Substitutions in a nanobody against a ubiquitin-like domain-containing protein

The target was a ubiquitin-like domain-containing protein, represented by this sequence: MSGENESGSPSAERNEAPAGGEHLNIKVTDNNNEVFFKIKRSTKLEKLMTAFCERQGKNVDSVRFLFEGQRVQKTDTPDSLEMTDGDTLEVHQEQVGGGSC

The starting nanobody, numbered sequentially along its chain, was: QVQLVESGGGLVQPGGSLRLSCAASGFTFDDYLEGWFRQDPGKEREFVAALSSDDSLAAYADSVKGRFTISRDNAKNTLYLQMNNPKPEDTAVYYCARSDLGKGKSPSPKNDYWGQGTQVTVSS

Folding the sequences together gives this model.
């Protein structure tokens, strides 16, 4: 039984839209700074990205945010990325394809 | 016309607690980021904590995480900073500030508002 089947059940583990939203603690770090965010699971990460960049004096277009090595999109939410409490976002300078070590 | 008025500052002993208030008036924005900064004389202002207008996002500087808590009472249009277990290094003038995030506006000096500040002094 390798496939996960749901027999007409929508989602048994939790409701997909608990109003009011549950907050997650997310650490956002670059090479030098750590800022700790509490954000609702349903909030677009664009708001977090904008807040971090404003506090750091950075242009949001000059950096990228990574979750587990993958770029975070402005429309992503903690729920859409399946983030959990204590997860970390890494901030890197935007690469232009010629970025080498 | 917008105004931010801080209150609640004063002298506090290490290990005690103090709660700062920031009363806001004149705002009509639905989406904004409001928070606390602090500054020693002759130094740059330092970020302390921020809270979005709908409480969907809060941010804390590493130096205050776990000790300070930001909150808002929507009925009173008042932002709070609960300062637990303060340390001498927390001594500063604390400023309430707001950045308008709504309606396609980006953060800018034109949309940033600051209060007059309230002194917090942590000493034994």
């Amino acid at each position: 039984m390798s496939g996960e089947n749901e027999s007409g059940s929508p989602s048994a583990e939790r409701n997909e839209a608990p109003a009011g939203g549950e907050h997650l603690n997310i650490k956002v770090t670059d090479n030098n700074n750590e800022v700790f965010f509490k954000i609702k699971r349903s909030t677009k990460l664009e708001k977090l990205m904008t807040a971090f960049c404003e506090r750091q004096g950075k242009n949001v277009d000059s950096v990228r945010f990574l979750f587990e090595g993958q770029r975070v999109q402005k429309t992503d939410t903690p729920d859409s990325l399946e983030m959990t409490d204590g997860d970390t976002l890494e901030v890197h300078q935007e690469q232009v394809g010629g970025g080498s070590c | 016309q917008v105004q931010l008025v801080e209150s609640g500052g004063g002298l506090v002993q290490p290990g005690g607690s103090l709660r700062l208030s920031c009363a806001a008036s004149g705002f009509t924005f639905d989406d904004y980021l409001e928070g606390w900064f602090r500054q020693d004389p002759g130094k740059e202002r330092e970020f302390v904590a921020a809270l979005s207008s709908d409480d969907s996002l809060a941010a804390y500087a590493d130096s205050v995480k776990g000790r300070f808590t930001i909150s808002r009472d929507n009925a009173k249009n008042t932002l709070y900073l609960q300062m637990n277990n303060p340390k001498p290094e927390d001594t500063a003038v604390y400023y309430c500030a707001r950045s308008d995030l709504g309606k396609g506006k980006s953060p800018s000096p034109k949309n940033d508002y600051w209060g007059q500040g309230t002194q917090v002094t942590v000493s034994s």

All structures and effects on binding were computed, and none was measured.

The first design made p.Leu57Ile + p.Ala59Gly in the nanobody's CDR2. Leu57 had nestled among target Phe37, Ile39, Lys47 and Leu48, between a strand and a helix, while Ala59 lay against target Phe37. Computed binding fell sharply, and the starting sequence remained the reference, the best design so far. No reliable complex emerged, perhaps because isoleucine's branching fitted poorly or because glycine removed a contact and loosened the backbone.

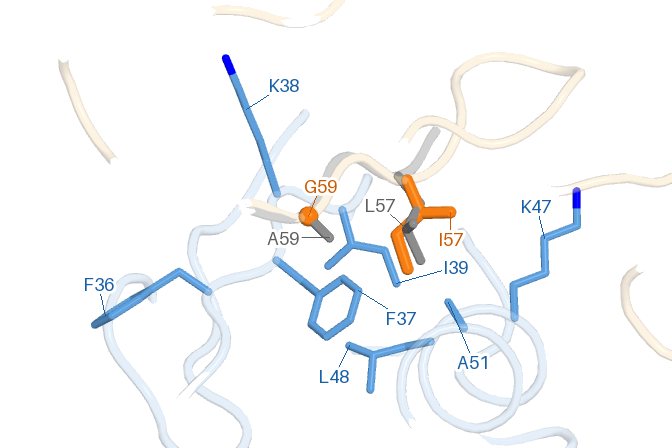
The p.Leu57Ile + p.Ala59Gly sites near target Phe37, Ile39 and Leu48, with old side chains gray, new ones orange and target residues blue. In every panel, a dashed line is a polar contact in that particular model; the description keeps to bonds found in a majority of the models.

Next came p.Ser52Leu + p.Asp55Gly + p.Asn111Tyr. In CDR2, Ser52 had grazed target Lys47 and the Asp55 backbone had hydrogen-bonded to target His23; Asn111 in CDR3 had no lasting contact. This design was predicted to bind better and became the reference. Leu52 now rested against target Lys47, Tyr111 met target Glu54, and Gly55 kept the backbone bond. Binder Pro107 lost its contact with target Glu54, and binder Asp112 no longer sat close to that like charge. Covering the hydrocarbon stems of charged residues and easing repulsion may both have helped.

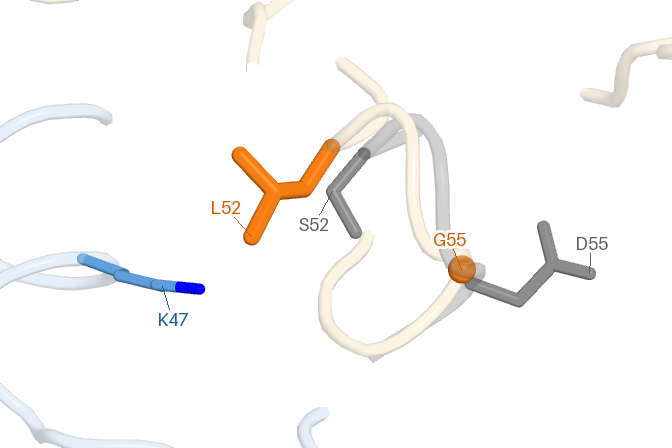
The p.Ser52Leu + p.Asp55Gly sites with target Lys47.

In p.Ser56His + p.Pro107Leu, the CDR2 serine being replaced had paired backbones with target Lys40 and leaned on target Lys40 and Thr43. Pro107 in CDR3 now had no stable partner. The calculation strongly disfavored the pair and could not place the nanobody with confidence. Losing proline might have altered the loop's shape, but no contacts were available to apportion blame.

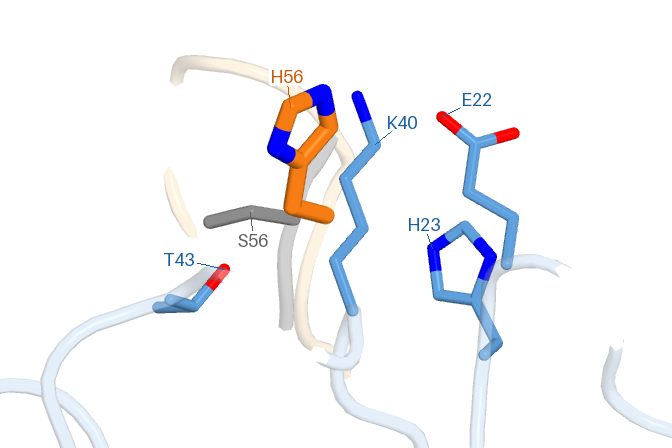
The p.Ser56His substitution overlaid on the reference pose, near target His23, Lys40 and Thr43.

The same serine changed in p.Ser56His + p.Ser106Gly + p.Lys110Ala. In CDR3, Ser106 had made no regular contact, while the Lys110 backbone bonded to target Glu54. The design was predicted to bind far worse. His56 kept the backbone pairing and added a hydrogen bond to target Lys40, but left target Thr43. Ala110 and Gly106 only brushed target Glu54 and Asn59, respectively, and binder Gly55 lost its bond to target His23. These losses, or a looser CDR3, may have outweighed new contacts of binder Leu33 and Pro109 with target Glu54 and Lys58.

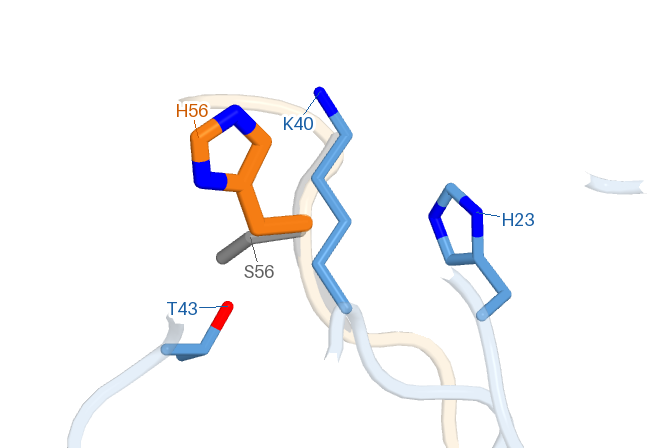
The p.Ser56His site with target His23, Lys40 and Thr43.

Another design combined p.Ala58Glu + p.Leu101Tyr + p.Pro109Arg. Ala58 in CDR2 had paired backbones with target Lys38. In CDR3, Leu101 had skimmed target Thr50 and Glu54, and Pro109 had rested on the latter. Computed binding went down. Yet Glu58 kept the pairing and added packing, Tyr101 bonded to the target Lys47 backbone and lay against target Lys47 and Thr50, and Arg109 formed a salt bridge with target Glu54. The contacts did not explain the decline.

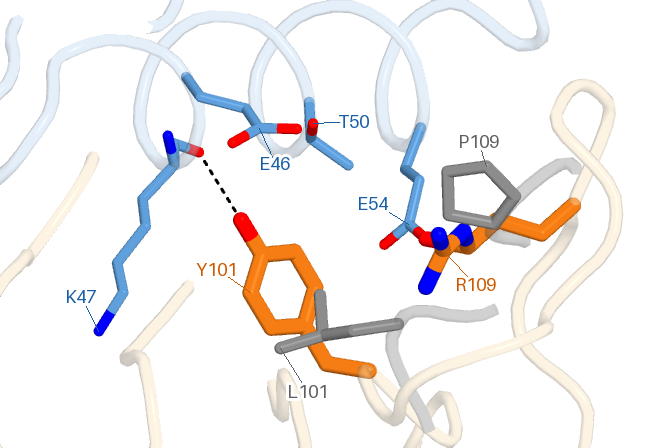
The p.Leu101Tyr + p.Pro109Arg sites with target Lys47, Thr50 and Glu54.

With p.Leu33Ser + p.Gly55Arg + p.Ala58Leu, a CDR1 leucine touching target Ala51 changed alongside the residues whose backbones bonded to target His23 and Lys38. The set was predicted to impair binding. Both bonds survived, and binder Leu58 and Leu101 gained packing, but Ser33 lost touch with the helix. Binder Ser56 and Pro109 also stopped leaning on target Lys40 and Glu54. Serine may have been too small and polar to cover target Ala51.

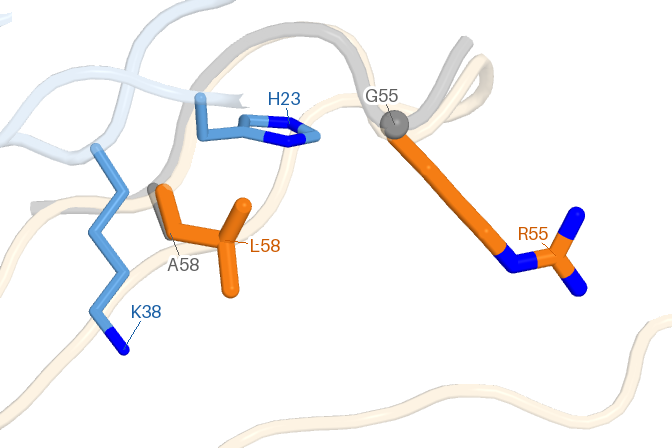
The p.Gly55Arg + p.Ala58Leu sites with target His23 and Lys38.

The CDR3 pair p.Ser99Phe + p.Pro109Val replaced two partners of target Glu54, one hydrogen-bonded to it and one lying against it. This was computed to be unfavorable. Phe99 hardly reached the glutamate, and Val109 made no lasting contact. Phenylalanine has no hydroxyl to offer a carboxylate, so the lost bond was a plausible cost, as was the lost packing.

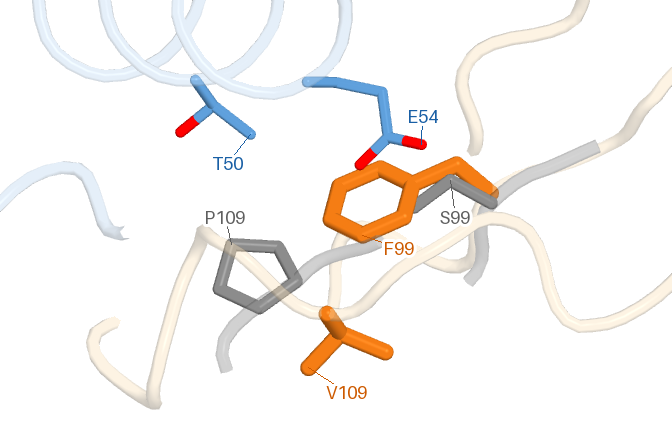
The p.Ser99Phe + p.Pro109Val sites with target Thr50 and Glu54.

Before p.Asp54Tyr + p.Lys110Arg, binder Asp54 in CDR2 had formed a salt bridge with target Lys47, and binder Lys110 a backbone bond with target Glu54. Computed binding dropped steeply, leaving no trustworthy arrangement to inspect. Tyrosine removed a complementary charge and added bulk, though neither effect could be separated from the arginine's.

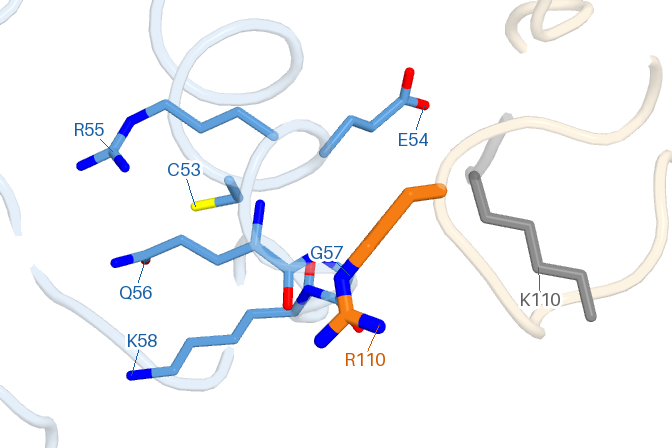
The p.Lys110Arg substitution overlaid on the reference pose, near target Glu54, Gly57 and Lys58.

The design p.Ser56Val + p.Leu101Asp altered the serine beside target Lys40 and Thr43 and the leucine skimming target Thr50 and Glu54. It was strongly disfavored by the calculation, and its placement was uncertain. Branched valine could have crowded the backbone pairing, while aspartate could have been repelled by target Glu54.

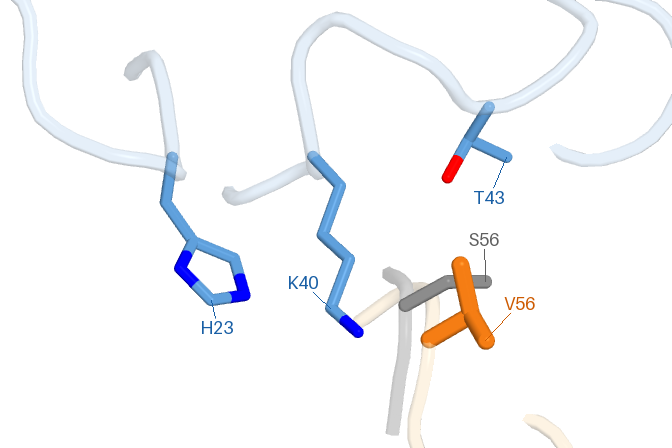
The p.Ser56Val site with target His23, Lys40 and Thr43.

Then p.Asp54Ile + p.Leu57Arg + p.Pro109Ile replaced the aspartate bridging to target Lys47, the leucine between strand and helix, and the proline on target Glu54. Predicted binding was far worse, with no dependable complex. Putting a charged arginine among target Phe37, Ile39 and Leu48 was a likely penalty, since nonpolar neighbors cannot replace the water around a charge.

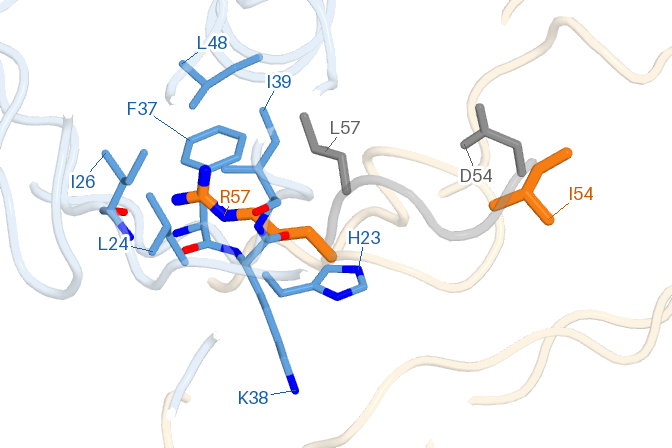
The p.Asp54Ile + p.Leu57Arg substitutions overlaid on the reference pose, near target Phe37, Ile39 and Leu48.

In p.Leu33Trp + p.Leu57Phe, aromatic rings replaced the leucine on target Ala51 and the one among target Phe37, Ile39, Lys47 and Leu48. The pair was predicted to impair binding severely. No clear binding geometry emerged, suggesting that at least one site lacked room for a ring.

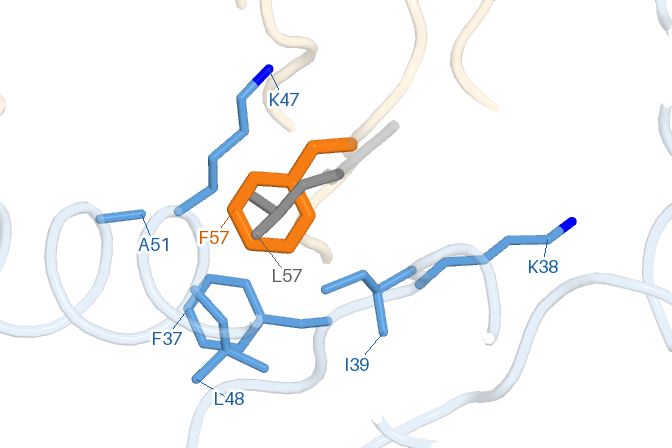
The p.Leu57Phe site with target Phe37, Ile39, Lys47 and Leu48.

The pair p.Leu33Ile + p.Ala58Ser revisited the contact with target Ala51 and the backbone pairing with target Lys38. It was computed to be highly unfavorable, and the nanobody could not be positioned reliably. The earlier contacts offered no clear explanation for so large an effect from such modest changes.

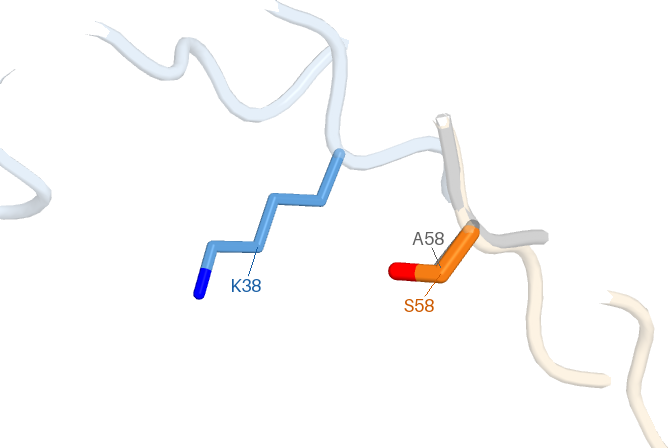
The p.Ala58Ser site with target Lys38.

Next, p.Leu52Phe + p.Leu57Tyr enlarged two CDR2 leucines that both touched target Lys47, with Leu57 also reaching the hydrophobic pocket beside it. Computed binding went far down, without a credible complex. Two rings may have crowded this region, and burying the tyrosine hydroxyl could have added a cost.

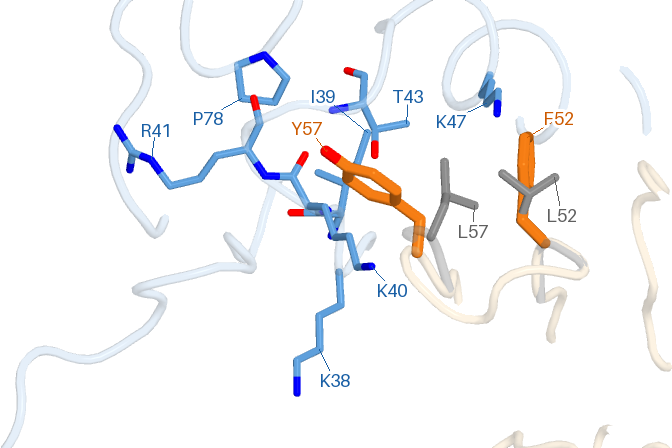
The p.Leu52Phe + p.Leu57Tyr substitutions overlaid on the reference pose, near target Ile39, Thr43 and Lys47.

The design p.Leu33Phe + p.Leu57Tyr changed the leucines on target Ala51 and in the pocket. The calculation heavily disfavored it and left the contacts unresolved. This again suggested that shape mattered here as well as hydrophobicity.

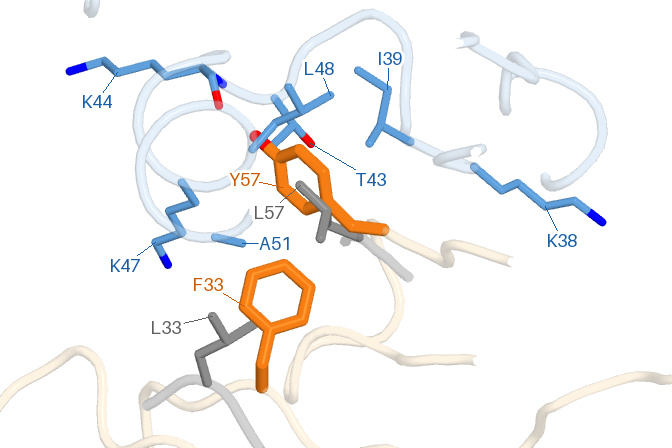
The p.Leu33Phe + p.Leu57Tyr sites with target Ile39, Leu48 and Ala51.

With p.Asp54Gly + p.Gly55Ile + p.Pro109Glu, the outgoing residues had supplied a salt bridge to target Lys47, a backbone bond to target His23 and packing against target Glu54. The design was predicted to bind much worse and had no well-defined placement. Isoleucine might have strained the CDR2 turn, and the new glutamate might have repelled target Glu54.

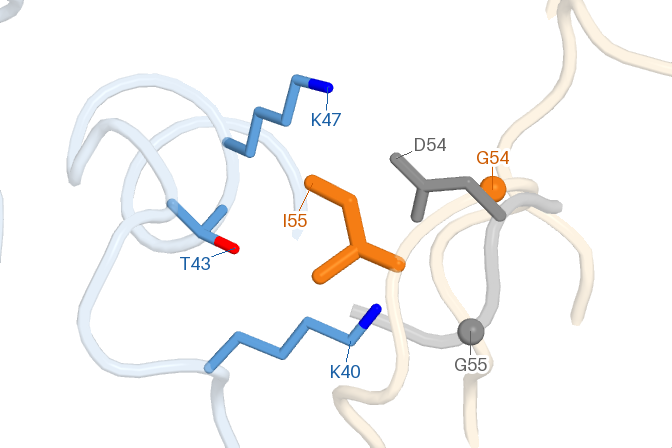
The p.Asp54Gly + p.Gly55Ile substitutions overlaid on the reference pose, near target Lys40, Thr43 and Lys47.

The pair p.Gly55Ser + p.Leu57Ala changed the glycine bonded to target His23 and shortened the pocket leucine. Computed binding fell greatly, and the modelled complex was unreliable. Alanine probably left the pocket underfilled, although the serine could also have contributed.

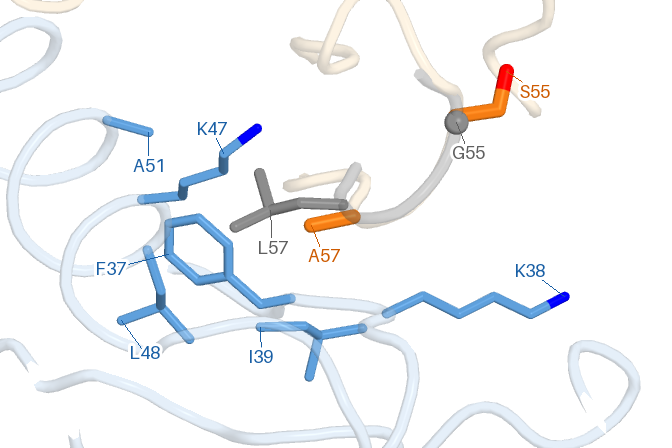
The p.Gly55Ser + p.Leu57Ala sites with target Phe37, Ile39 and Leu48.

In p.Phe29Ser + p.Lys110Ala, the CDR1 phenylalanine had no regular target contact, while the CDR3 lysine had bonded through its backbone to target Glu54. The pair was favored by the calculation and became the reference. Ser29 likewise found no partner, and Ala110 only grazed target Glu54 and Gly57. Binder Leu33 gained contact with target Glu54 as binder Pro109 lost it, and binder Asp54 lost its salt bridge. These contacts did not account for the gain, but they suggested that this bridge was dispensable.

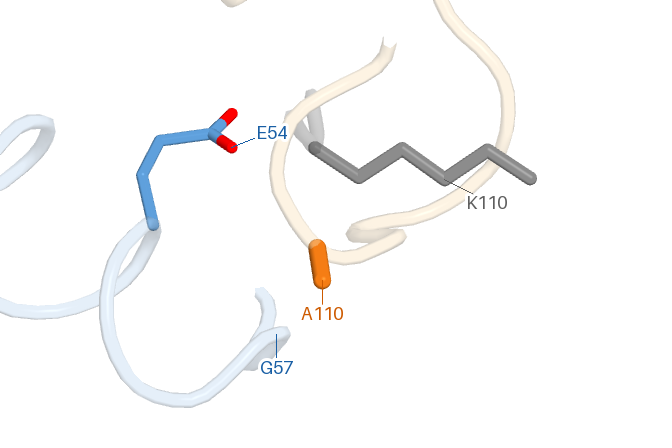
The p.Lys110Ala site near target Glu54 and Gly57, with the earlier binder overlaid on the new pose.

On that background, p.Ser56His + p.Asp112Gly replaced the serine against target Lys40 and Thr43 and a CDR3 aspartate with no lasting contact. Computed binding went up, making this the reference. His56 kept the backbone pairing and packing with target Lys40 but not the contact with target Thr43, and binder Leu33 left target Glu54. Removing a negative charge from the loop facing that glutamate may have helped. Since His56 had also appeared in two strongly disfavored designs, the accompanying substitutions seemed decisive.

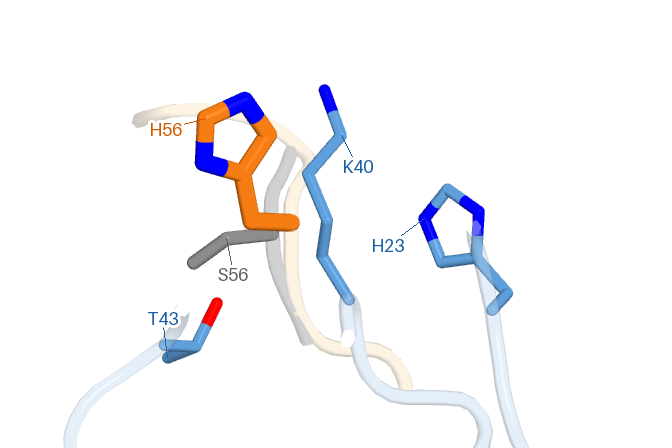
The p.Ser56His site beside target His23, Lys40 and Thr43.

The design p.Leu57Ile + p.Ala59Asn changed the pocket leucine and the alanine on target Phe37. It was predicted to bind far worse, gave no convincing complex and was set aside. Isoleucine may have fitted the pocket poorly, or polar asparagine may have been ill suited to the aromatic ring.

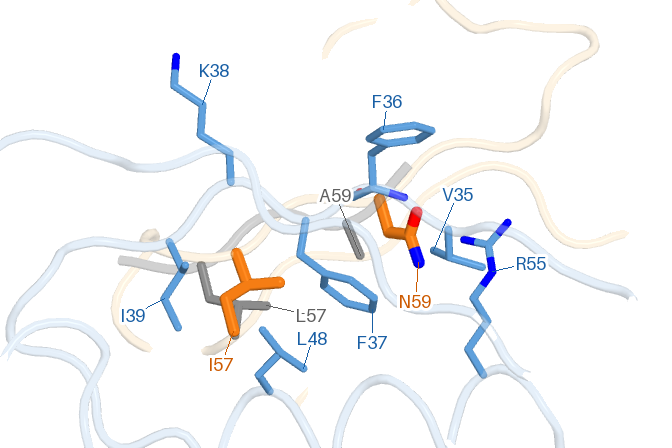
The p.Leu57Ile + p.Ala59Asn sites with target Phe37, Ile39 and Leu48.

The best design overall carried p.Phe29Ser + p.Ser52Leu + p.Asp55Gly + p.Ser56His + p.Lys110Ala + p.Asn111Tyr + p.Asp112Gly and was predicted to bind far better than the start. Its sequence was: QVQLVESGGGLVQPGGSLRLSCAASGFTSDDYLEGWFRQDPGKEREFVAALLSDGHLAAYADSVKGRFTISRDNAKNTLYLQMNNPKPEDTAVYYCARSDLGKGKSPSPAYGYWGQGTQVTVSS

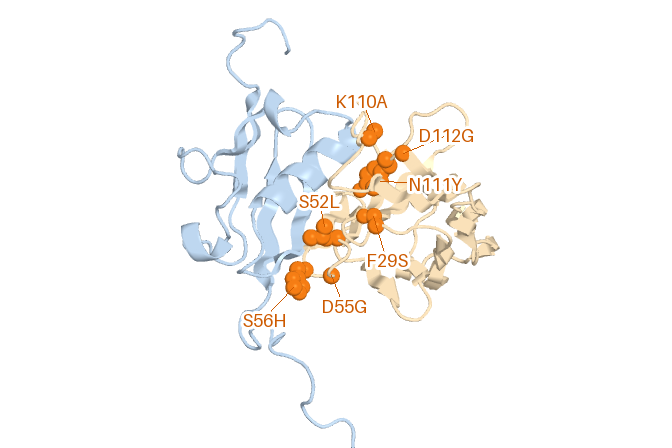
The whole final complex, with the target pale blue, the binder pale orange and side chains differing from the start as orange spheres.

In this confidently modelled complex, binder His56, Ala58 and Tyr60 paired backbones with target Lys40, Lys38 and Phe36. Along that strand, the predictions favored keeping binder Leu57 in the hydrophobic pocket and small Ala59 on target Phe37. On the helix, they favored acidic Asp31 and aliphatic Leu52 at target Lys47, Leu33 at target Ala51, and hydrogen-bonding Ser99 and aromatic Tyr111 at target Glu54. The unaltered framework also contributed, with binder Phe37 and Phe47 against target Arg55, and binder Asp62 and Lys65 against target Phe36.

The predictions disfavored every design that replaced binder Leu57 or Leu33, even with isoleucine, as well as those that put acidic side chains near target Glu54 or removed the hydroxyl of binder Ser99. Because substitutions always came in groups, these preferences remained inferences from combinations.